# An antibody Fv against a Y4mF family regulator, change by change

Let's begin with the surface our antibody covers: a stretch of helix, the short loop that follows it, and part of a nearby helix. It mixes charged and hydrophobic side chains with exposed backbone, and it belongs to a Y4mF family transcriptional regulator from Paracoccaceae.

Here is the target, possibly one domain of the protein: MIVDTNMTASSITSVSTAEELGRAIRARRLALGLHQADVAMQSGVSAPTVSAIENGKETARIGLVLQICRDLGLQITLST

And here is the starting Fv: VH: QITLKESGPTLVKPTQTLTLTCTVSGFSLEDRGVNWIRQPPGKALEWLGVIFLDDEPEYNAAFMSRLTITKDNSKNQVVLTMNNMDPVDTATYYCARMGIFPARGTLDYWGQGTLVTVSS VL: DIQMTQSPSSLSASVGDRVTITCKASQDIRYYLAWYQQKPGKAPKLLIYDASNRHTGVPDRFSGSGYGTDFTFTISSLQPEDIATYFCQQGRRYPLTFGQGTKLEIK

Backbone model:
Amino acid sequence: MIVDTNMTASSITSVSTAEELGRAIRARRLALGLHQADVAMQSGVSAPTVSAIENGKETARIGLVLQICRDLGLQITLST
Amino acid sequence: QITLKESGPTLVKPTQTLTLTCTVSGFSLEDRGVNWIRQPPGKALEWLGVIFLDDEPEYNAAFMSRLTITKDNSKNQVVLTMNNMDPVDTATYYCARMGIFPARGTLDYWGQGTLVTVSS
Amino acid sequence: DIQMTQSPSSLSASVGDRVTITCKASQDIRYYLAWYQQKPGKAPKLLIYDASNRHTGVPDRFSGSGYGTDFTFTISSLQPEDIATYFCQQGRRYPLTFGQGTKLEIK
């Protein structure tokens, strides 16, 4: 799975695990100057849920992960 | 159609515990958080707290020592418990759904509210 | 906590008038600002989210603008059914906080 950070063409990051995706989400949040609580408010989830997703929780509900990505301006691109 | 409805006692005595139930329809508590807000007569709205879709609550620090919010997803119910009620807690109590994208950070649908009077 | 200060506290206007209400946040809330309408004896209703976007079903005469700390809500042509109290709410940080409201009456 490829995560497009919507920055520049050179900023495309490849992810293949929940841990790698979680790190990409954390990196984007920090780049935006946001606390986990800010993301929680924006996405309508708890701060512990944001933390768990950033730490690579493999059982996280995919809908929540995608919602957080959208709220952070992360574009997810699939390639074969 | 999205609806929320508050139910519970309309009169409590000082020191008693208030328990209010918010019953929701048209959405799942597994998909959205539900907030509690109150409005004392003639005064501004006060946010009390929220319970998120993952069962975690967040409370206003001013109330957290006596406030508990819980839920039962299968019954579509969210429960507010507030201990040690005082006449200053007299207010209309609302539950409201937490907005998400695109209406982030909002209370996008509200219940009709229930007036709770705290007096001897 | 982020304090929301709203002005005016009350307003009287005629049908067809342009009505403007302002809301000021004590800290930067970017665009995380909502406007609500509360008719007498009823629950609040969401009108505007993200400072400027109308919620579903909200008439075009309602609009909002602003970013950061200073926000404006406008009714372009006041209608008889717009008698209500209007208030802002910041959605950037917990606890969610509200302006004290503007009571709008028709002359």

All the structures and binding effects we discuss are computed, and none is measured. Numbering runs sequentially along each chain. Antibody residues carry VH or VL, and residues without a prefix belong to the target.

At the start, VH F52 lies along the target loop of G44, V45 and S46, VH L53 meets L64, and VH D54 hydrogen-bonds to S46 and T49. CDR-H3 reaches Q42, Q67, R70 and D71, while VL covers D38, M41 and Q42. Each round is compared with the best design so far, which we call the parent sequence.

## 1. VH D54S and VL Y32H

We begin with VH D54S and VL Y32H together, and predicted affinity stays about the same. In a shifted pose, the serine trades the aspartate's hydrogen bonds for contact with L64 and a backbone hydrogen bond to R61. VL H32 only grazes Q42, where the tyrosine made a hydrogen bond. VH E56 picks up a bond to T49, which may offset the losses. We keep neither change.

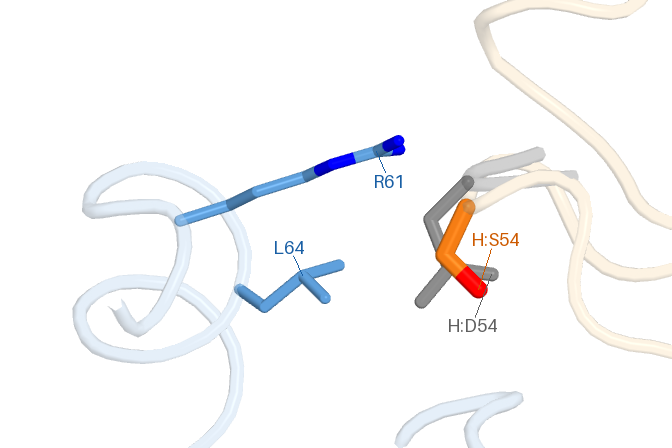
VH D54S beside target R61 and L64 (blue), with the old side chain gray, the new one orange, and the old binder laid onto the new pose. In every panel, a dashed line is a polar contact in that particular model; the discussion ignores those that don't recur across predictions.

## 2. VH I100H

VH I100H, in CDR-H3, leaves the modelled interface about as good as before. The isoleucine rests against Q67, which histidine hardly reaches. Meanwhile VH R104 gains a hydrogen bond to the Q42 backbone, perhaps an even trade. The parent sequence stands.

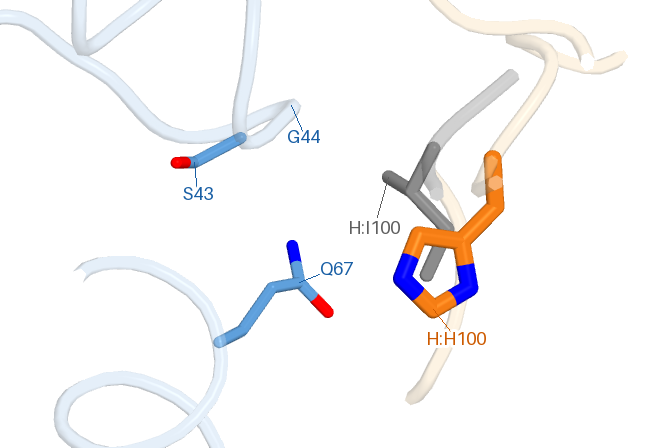
VH I100H with target S43, G44 and Q67.

## 3. VL R30L

With VL R30L, predicted binding is essentially unchanged. This CDR-L1 arginine only brushes L34 and Q42, and leucine makes no lasting contact. The position seems too peripheral to matter much, and we keep arginine.

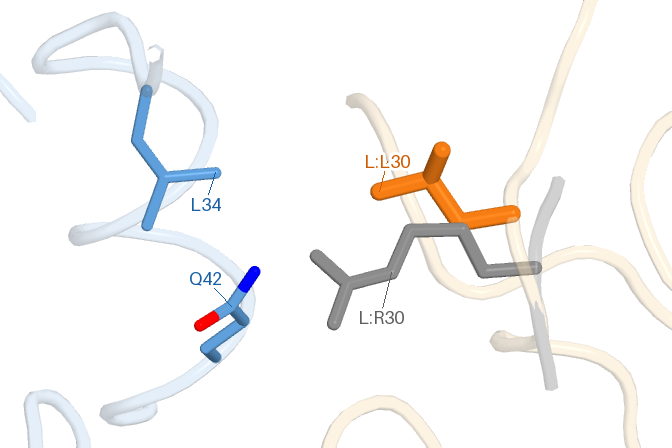
VL R30L with target L34 and Q42.

## 4. VH F101G

Next comes VH F101G, and predicted affinity increases greatly. The phenylalanine in CDR-H3 leans on R70. With glycine the pose shifts, and the binder's backbone hydrogen-bonds to Q42, including main chain to main chain. Removing the ring plausibly lets the loop settle against this helix.

VH D54 also gains a bond to the S46 backbone and VH R104 reaches M41, although VL Y32 lets go of Q42. This variant becomes the parent sequence.

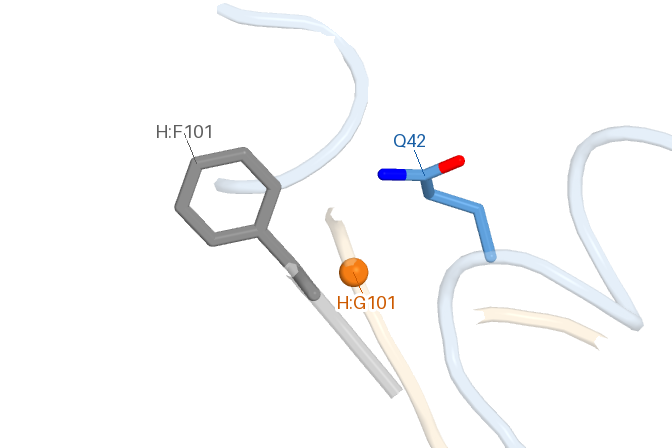
VH F101G with target Q42, the old binder laid onto the new pose.

## 5. VH L53H and VH G105I

Pairing VH L53H with VH G105I is predicted to weaken binding. In the parent sequence, the CDR-H2 leucine now sits among G44, V45 and L64, with a backbone hydrogen bond to R61. Histidine lies against T49 instead. The new CDR-H3 isoleucine contacts M41 and Q42, but the pose moves and VH G101 loses its bonds to Q42. Either change could be responsible, and both are dropped.

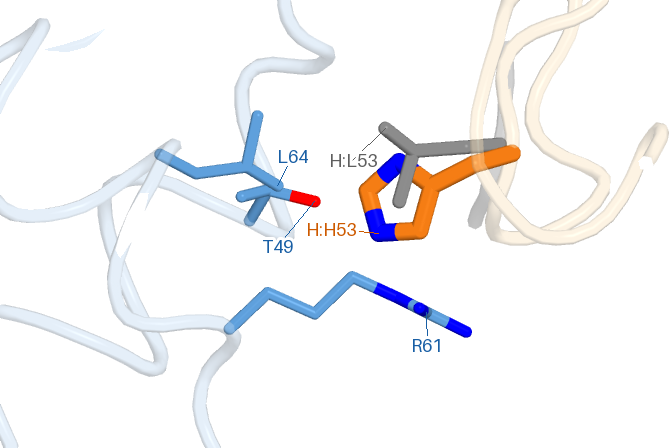
VH L53H with target T49, R61 and L64, the old binder laid onto the new pose.

## 6. VH G101R

When we make VH G101R, the modelled interface deteriorates. Arginine forms a salt bridge with D71, but the pose shifts, the backbone bonds to Q42 disappear, and VH D54 releases S46. The new charge pair apparently cannot repay those hydrogen bonds, so glycine stays.

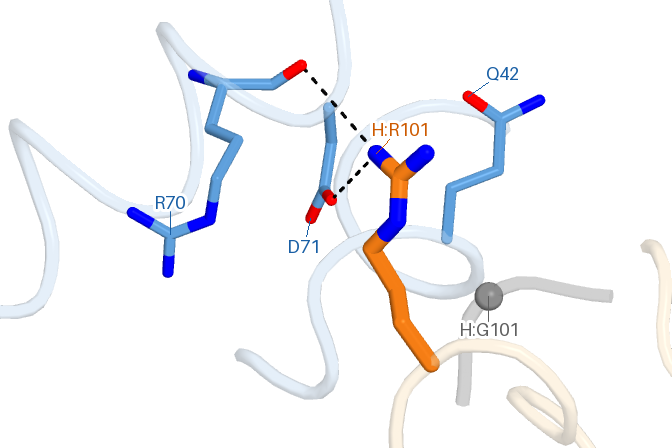
VH G101R with target Q42, R70 and D71.

## 7. VH F52H and VL G91A

VH F52H and VL G91A together are predicted to strengthen binding. Histidine covers V45 and S46 as phenylalanine does, and the CDR-L3 alanine, like glycine, only skims M41. What is new is a main-chain hydrogen bond between VH L53 and G44, suggesting that CDR-H2 fits the target loop more closely. We cannot credit either change alone, and both enter the parent sequence.

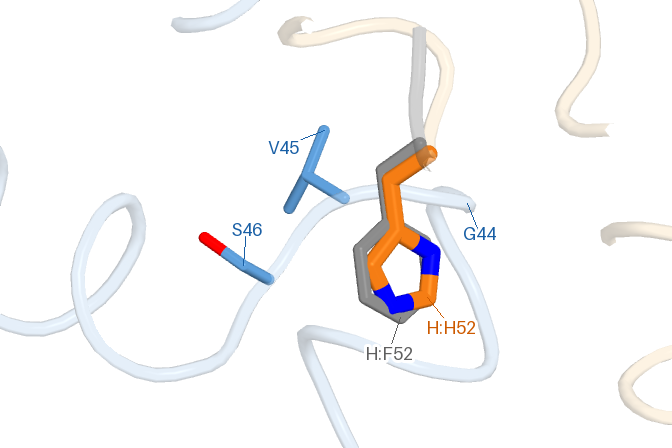
VH F52H with target G44, V45 and S46.

## 8. VH R104I

With VH R104I, predicted affinity decreases sharply. In the parent sequence, this CDR-H3 arginine lies across M41 and Q42 and forms a salt bridge with D38. Isoleucine has neither its reach nor its charge, which may explain the loss, but the variant cannot be placed reliably enough to read its contacts. We keep arginine.

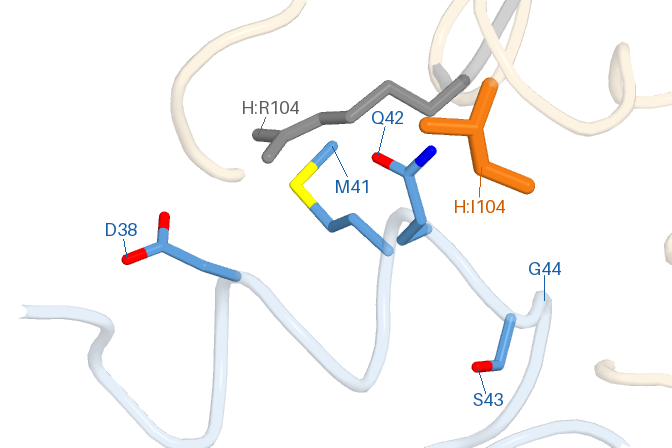
VH R104I laid onto the earlier design's pose, with target D38, M41 and Q42.

## 9. VH H52V and VH G99Y

Combining VH H52V with VH G99Y, we see the modelled interface deteriorate badly. Valine still covers V45 and S46 and adds G44. The CDR-H3 tyrosine finds no stable partner, whereas glycine lightly touches M41. Elsewhere, VH L53 leaves V45 and VH R104 loses its salt bridge to D38. The bulky ring may disturb CDR-H3, but the two changes are not separated, and neither is kept.

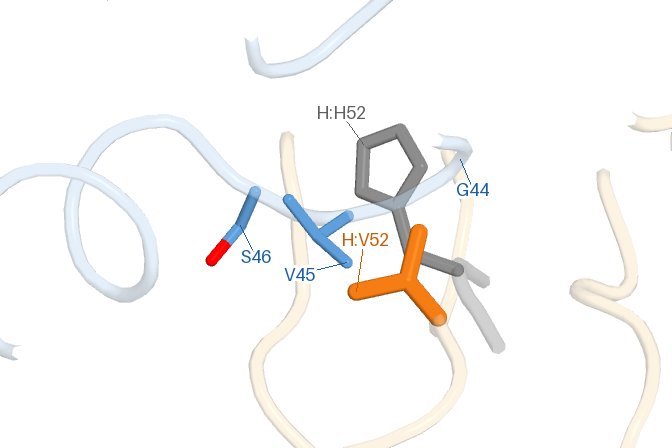
VH H52V with target G44, V45 and S46.

## 10. VH D54G

VH D54G is predicted to weaken binding severely. This CDR-H2 aspartate touches V45 and hydrogen-bonds to T49 and to both the side chain and backbone of S46. A carboxylate suits that cluster of donors, and glycine has no side chain to offer them. The variant's pose is uncertain, so we infer this from the parent sequence, which stands.

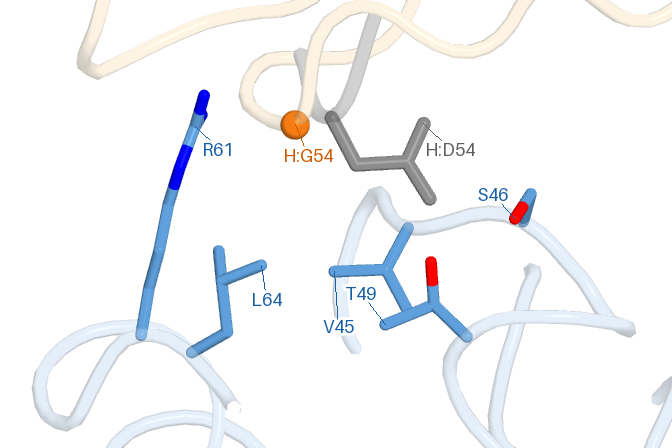
VH D54G with target V45, S46 and T49.

## 11. VH L53F

Now we try VH L53F, and predicted affinity decreases steeply. Phenylalanine meets G44, V45 and L64 just as leucine does, but the main-chain bond to G44 is gone. VH D54 also loses a bond to S46, and VH R104 its salt bridge to D38. The larger ring probably pushes polar partners out of alignment. Leucine remains.

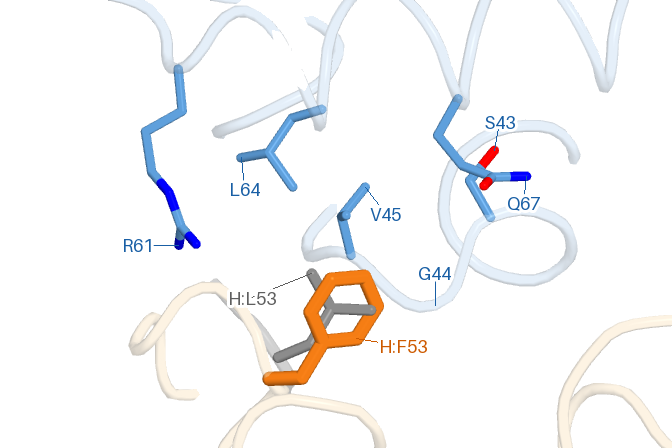
VH L53F with target G44, V45 and L64.

## 12. VH G101H

VH G101H makes little difference to predicted affinity. Histidine preserves the main-chain bond with Q42 and rests against Q42 and D71, while VH I100 gains S43. Against that, glycine's other bond to Q42 is lost, as is the salt bridge from VL R93 to D38. A side chain can fit here, then, but without a clear gain we keep glycine.

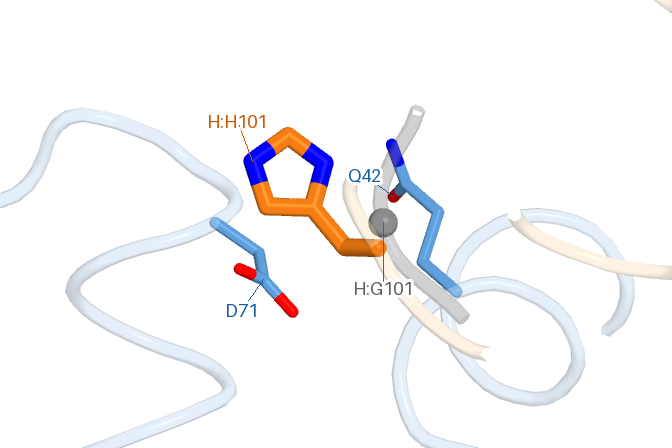
VH G101H with target Q42 and D71.

## 13. VH L53V

The modelled interface holds roughly level with VH L53V. Valine gives up G44 and V45, but keeps L64 and makes a backbone hydrogen bond to R61. A smaller aliphatic residue seems acceptable, so losing the G44 bond cannot by itself explain the phenylalanine result. The parent sequence is unchanged.

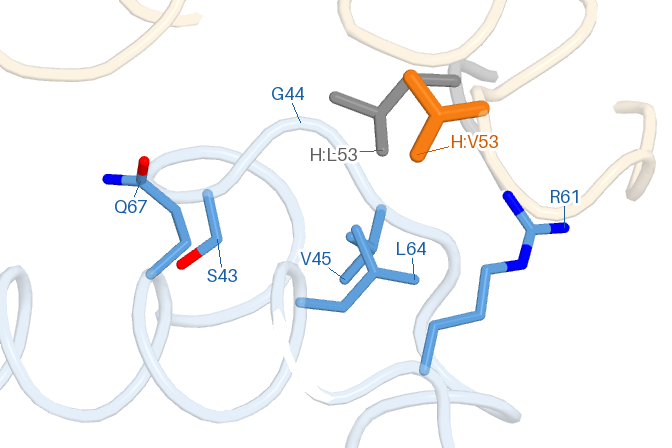
VH L53V with target G44, V45, R61 and L64.

## 14. VH D54T

With VH D54T, predicted affinity decreases by a wide margin. Threonine touches V45 and L64 but makes none of the aspartate's hydrogen bonds, and VH L53 loses its bond to G44. VH E56 takes over bonding to S46 and T49, apparently without making up the loss. We keep aspartate. Recall that serine is tolerated in round 1, though alongside another change and before the backbone bonds to S46 and G44 exist.

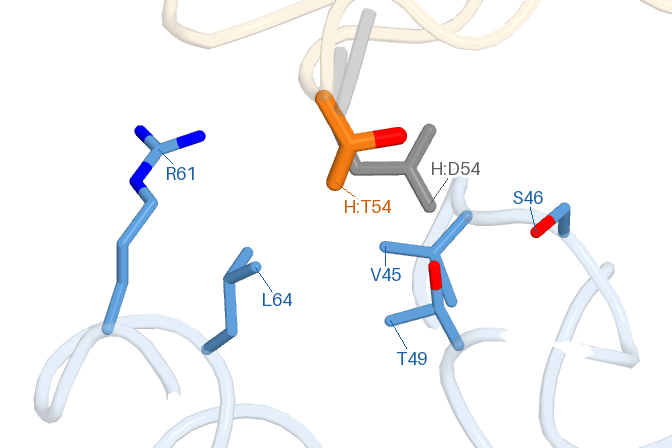
VH D54T with target V45, S46, T49 and L64.

## 15. VH L53E

VH L53E is predicted to weaken binding greatly. Leucine nestles against G44, V45 and L64, and burying a carboxylate in such nonpolar surroundings would probably be costly. No dependable pose emerges for this variant, so that explanation is tentative. Leucine stays.

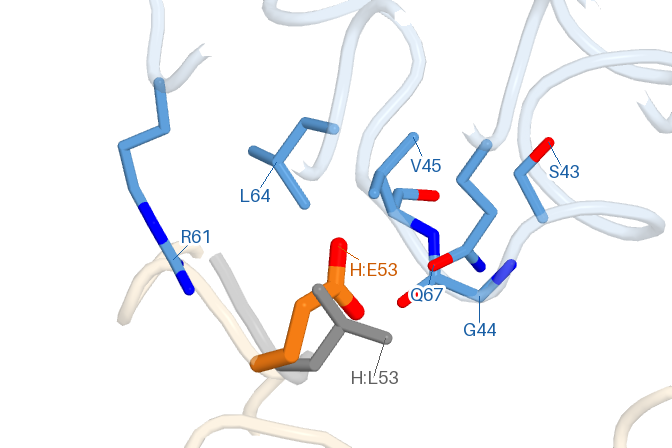
VH L53E laid onto the earlier design's pose, with target G44, V45 and L64.

## 16. VH G101R

We return to VH G101R in the current parent sequence, and predicted affinity is about unchanged. Arginine lies against Q42 and D71 and, unlike in round 6, retains the main-chain bond with Q42. The two backgrounds differ by VH F52H and VL G91A, which may help the pose accommodate a side chain here. We continue with glycine.

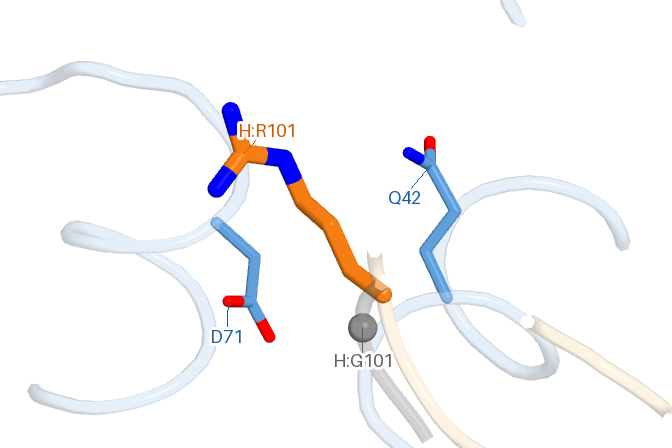
VH G101R with target Q42 and D71.

## 17. VH G33P

With VH G33P, in CDR-H1, the modelled interface improves. Glycine has no persistent target contact, while proline sits against G44. VH H52 also reaches G44, VH I100 meets S43, and VH L53 gains a backbone bond to R61 while leaving V45. A target glycine leaves room for close approach, and proline plausibly fills that space while stiffening its own loop. We keep this change.

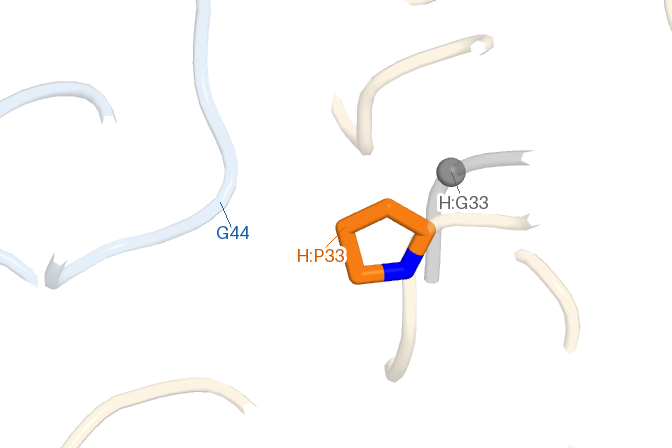
VH G33P with target G44.

## What this target wants from a binder

The best design overall carries VH G33P, VH F52H, VH F101G and VL G91A. Its predicted binding is far stronger than that of the start, and its interface is modelled with confidence.

Here is its sequence: VH: QITLKESGPTLVKPTQTLTLTCTVSGFSLEDRPVNWIRQPPGKALEWLGVIHLDDEPEYNAAFMSRLTITKDNSKNQVVLTMNNMDPVDTATYYCARMGIGPARGTLDYWGQGTLVTVSS VL: DIQMTQSPSSLSASVGDRVTITCKASQDIRYYLAWYQQKPGKAPKLLIYDASNRHTGVPDRFSGSGYGTDFTFTISSLQPEDIATYFCQQARRYPLTFGQGTKLEIK

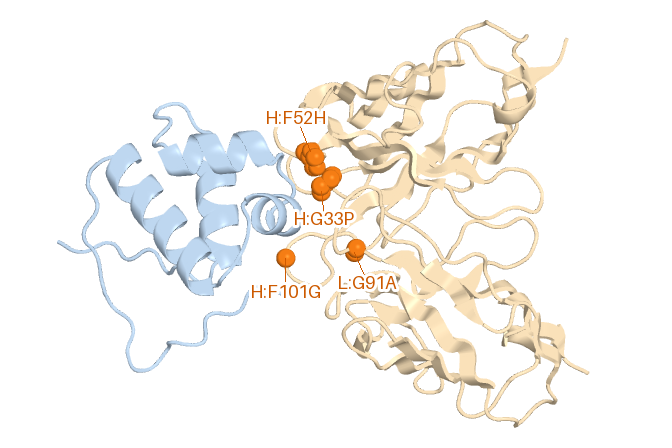
The whole final complex, with the target pale blue, the binder pale orange, and side chains that differ from the start as orange spheres.

So what do we take away? First, the predictions favor a close fit along the target loop from G44 to S46. That means proline at VH 33, a modest aliphatic residue such as leucine or valine at VH 53 facing L64, and aspartate at VH 54 to accept hydrogen bonds from S46 and T49. Histidine at VH 52 is favored together with alanine at VL 91.

Second, they favor a backbone at VH 101 that can hydrogen-bond to Q42. Glycine allows this, and histidine or arginine does about as well in the later background. At VH 104, they favor a long, positively charged arginine spanning D38, M41 and Q42. In the final model it bonds to the D38 backbone, while VL R92 and VL R93 supply the salt bridges to D38 and VL Y94 covers M41.

Finally, the predictions advise against an aromatic or acidic residue at VH 53, glycine or threonine at VH 54, isoleucine at VH 104, and any side chain at VH 101 that keeps the backbone from reaching Q42.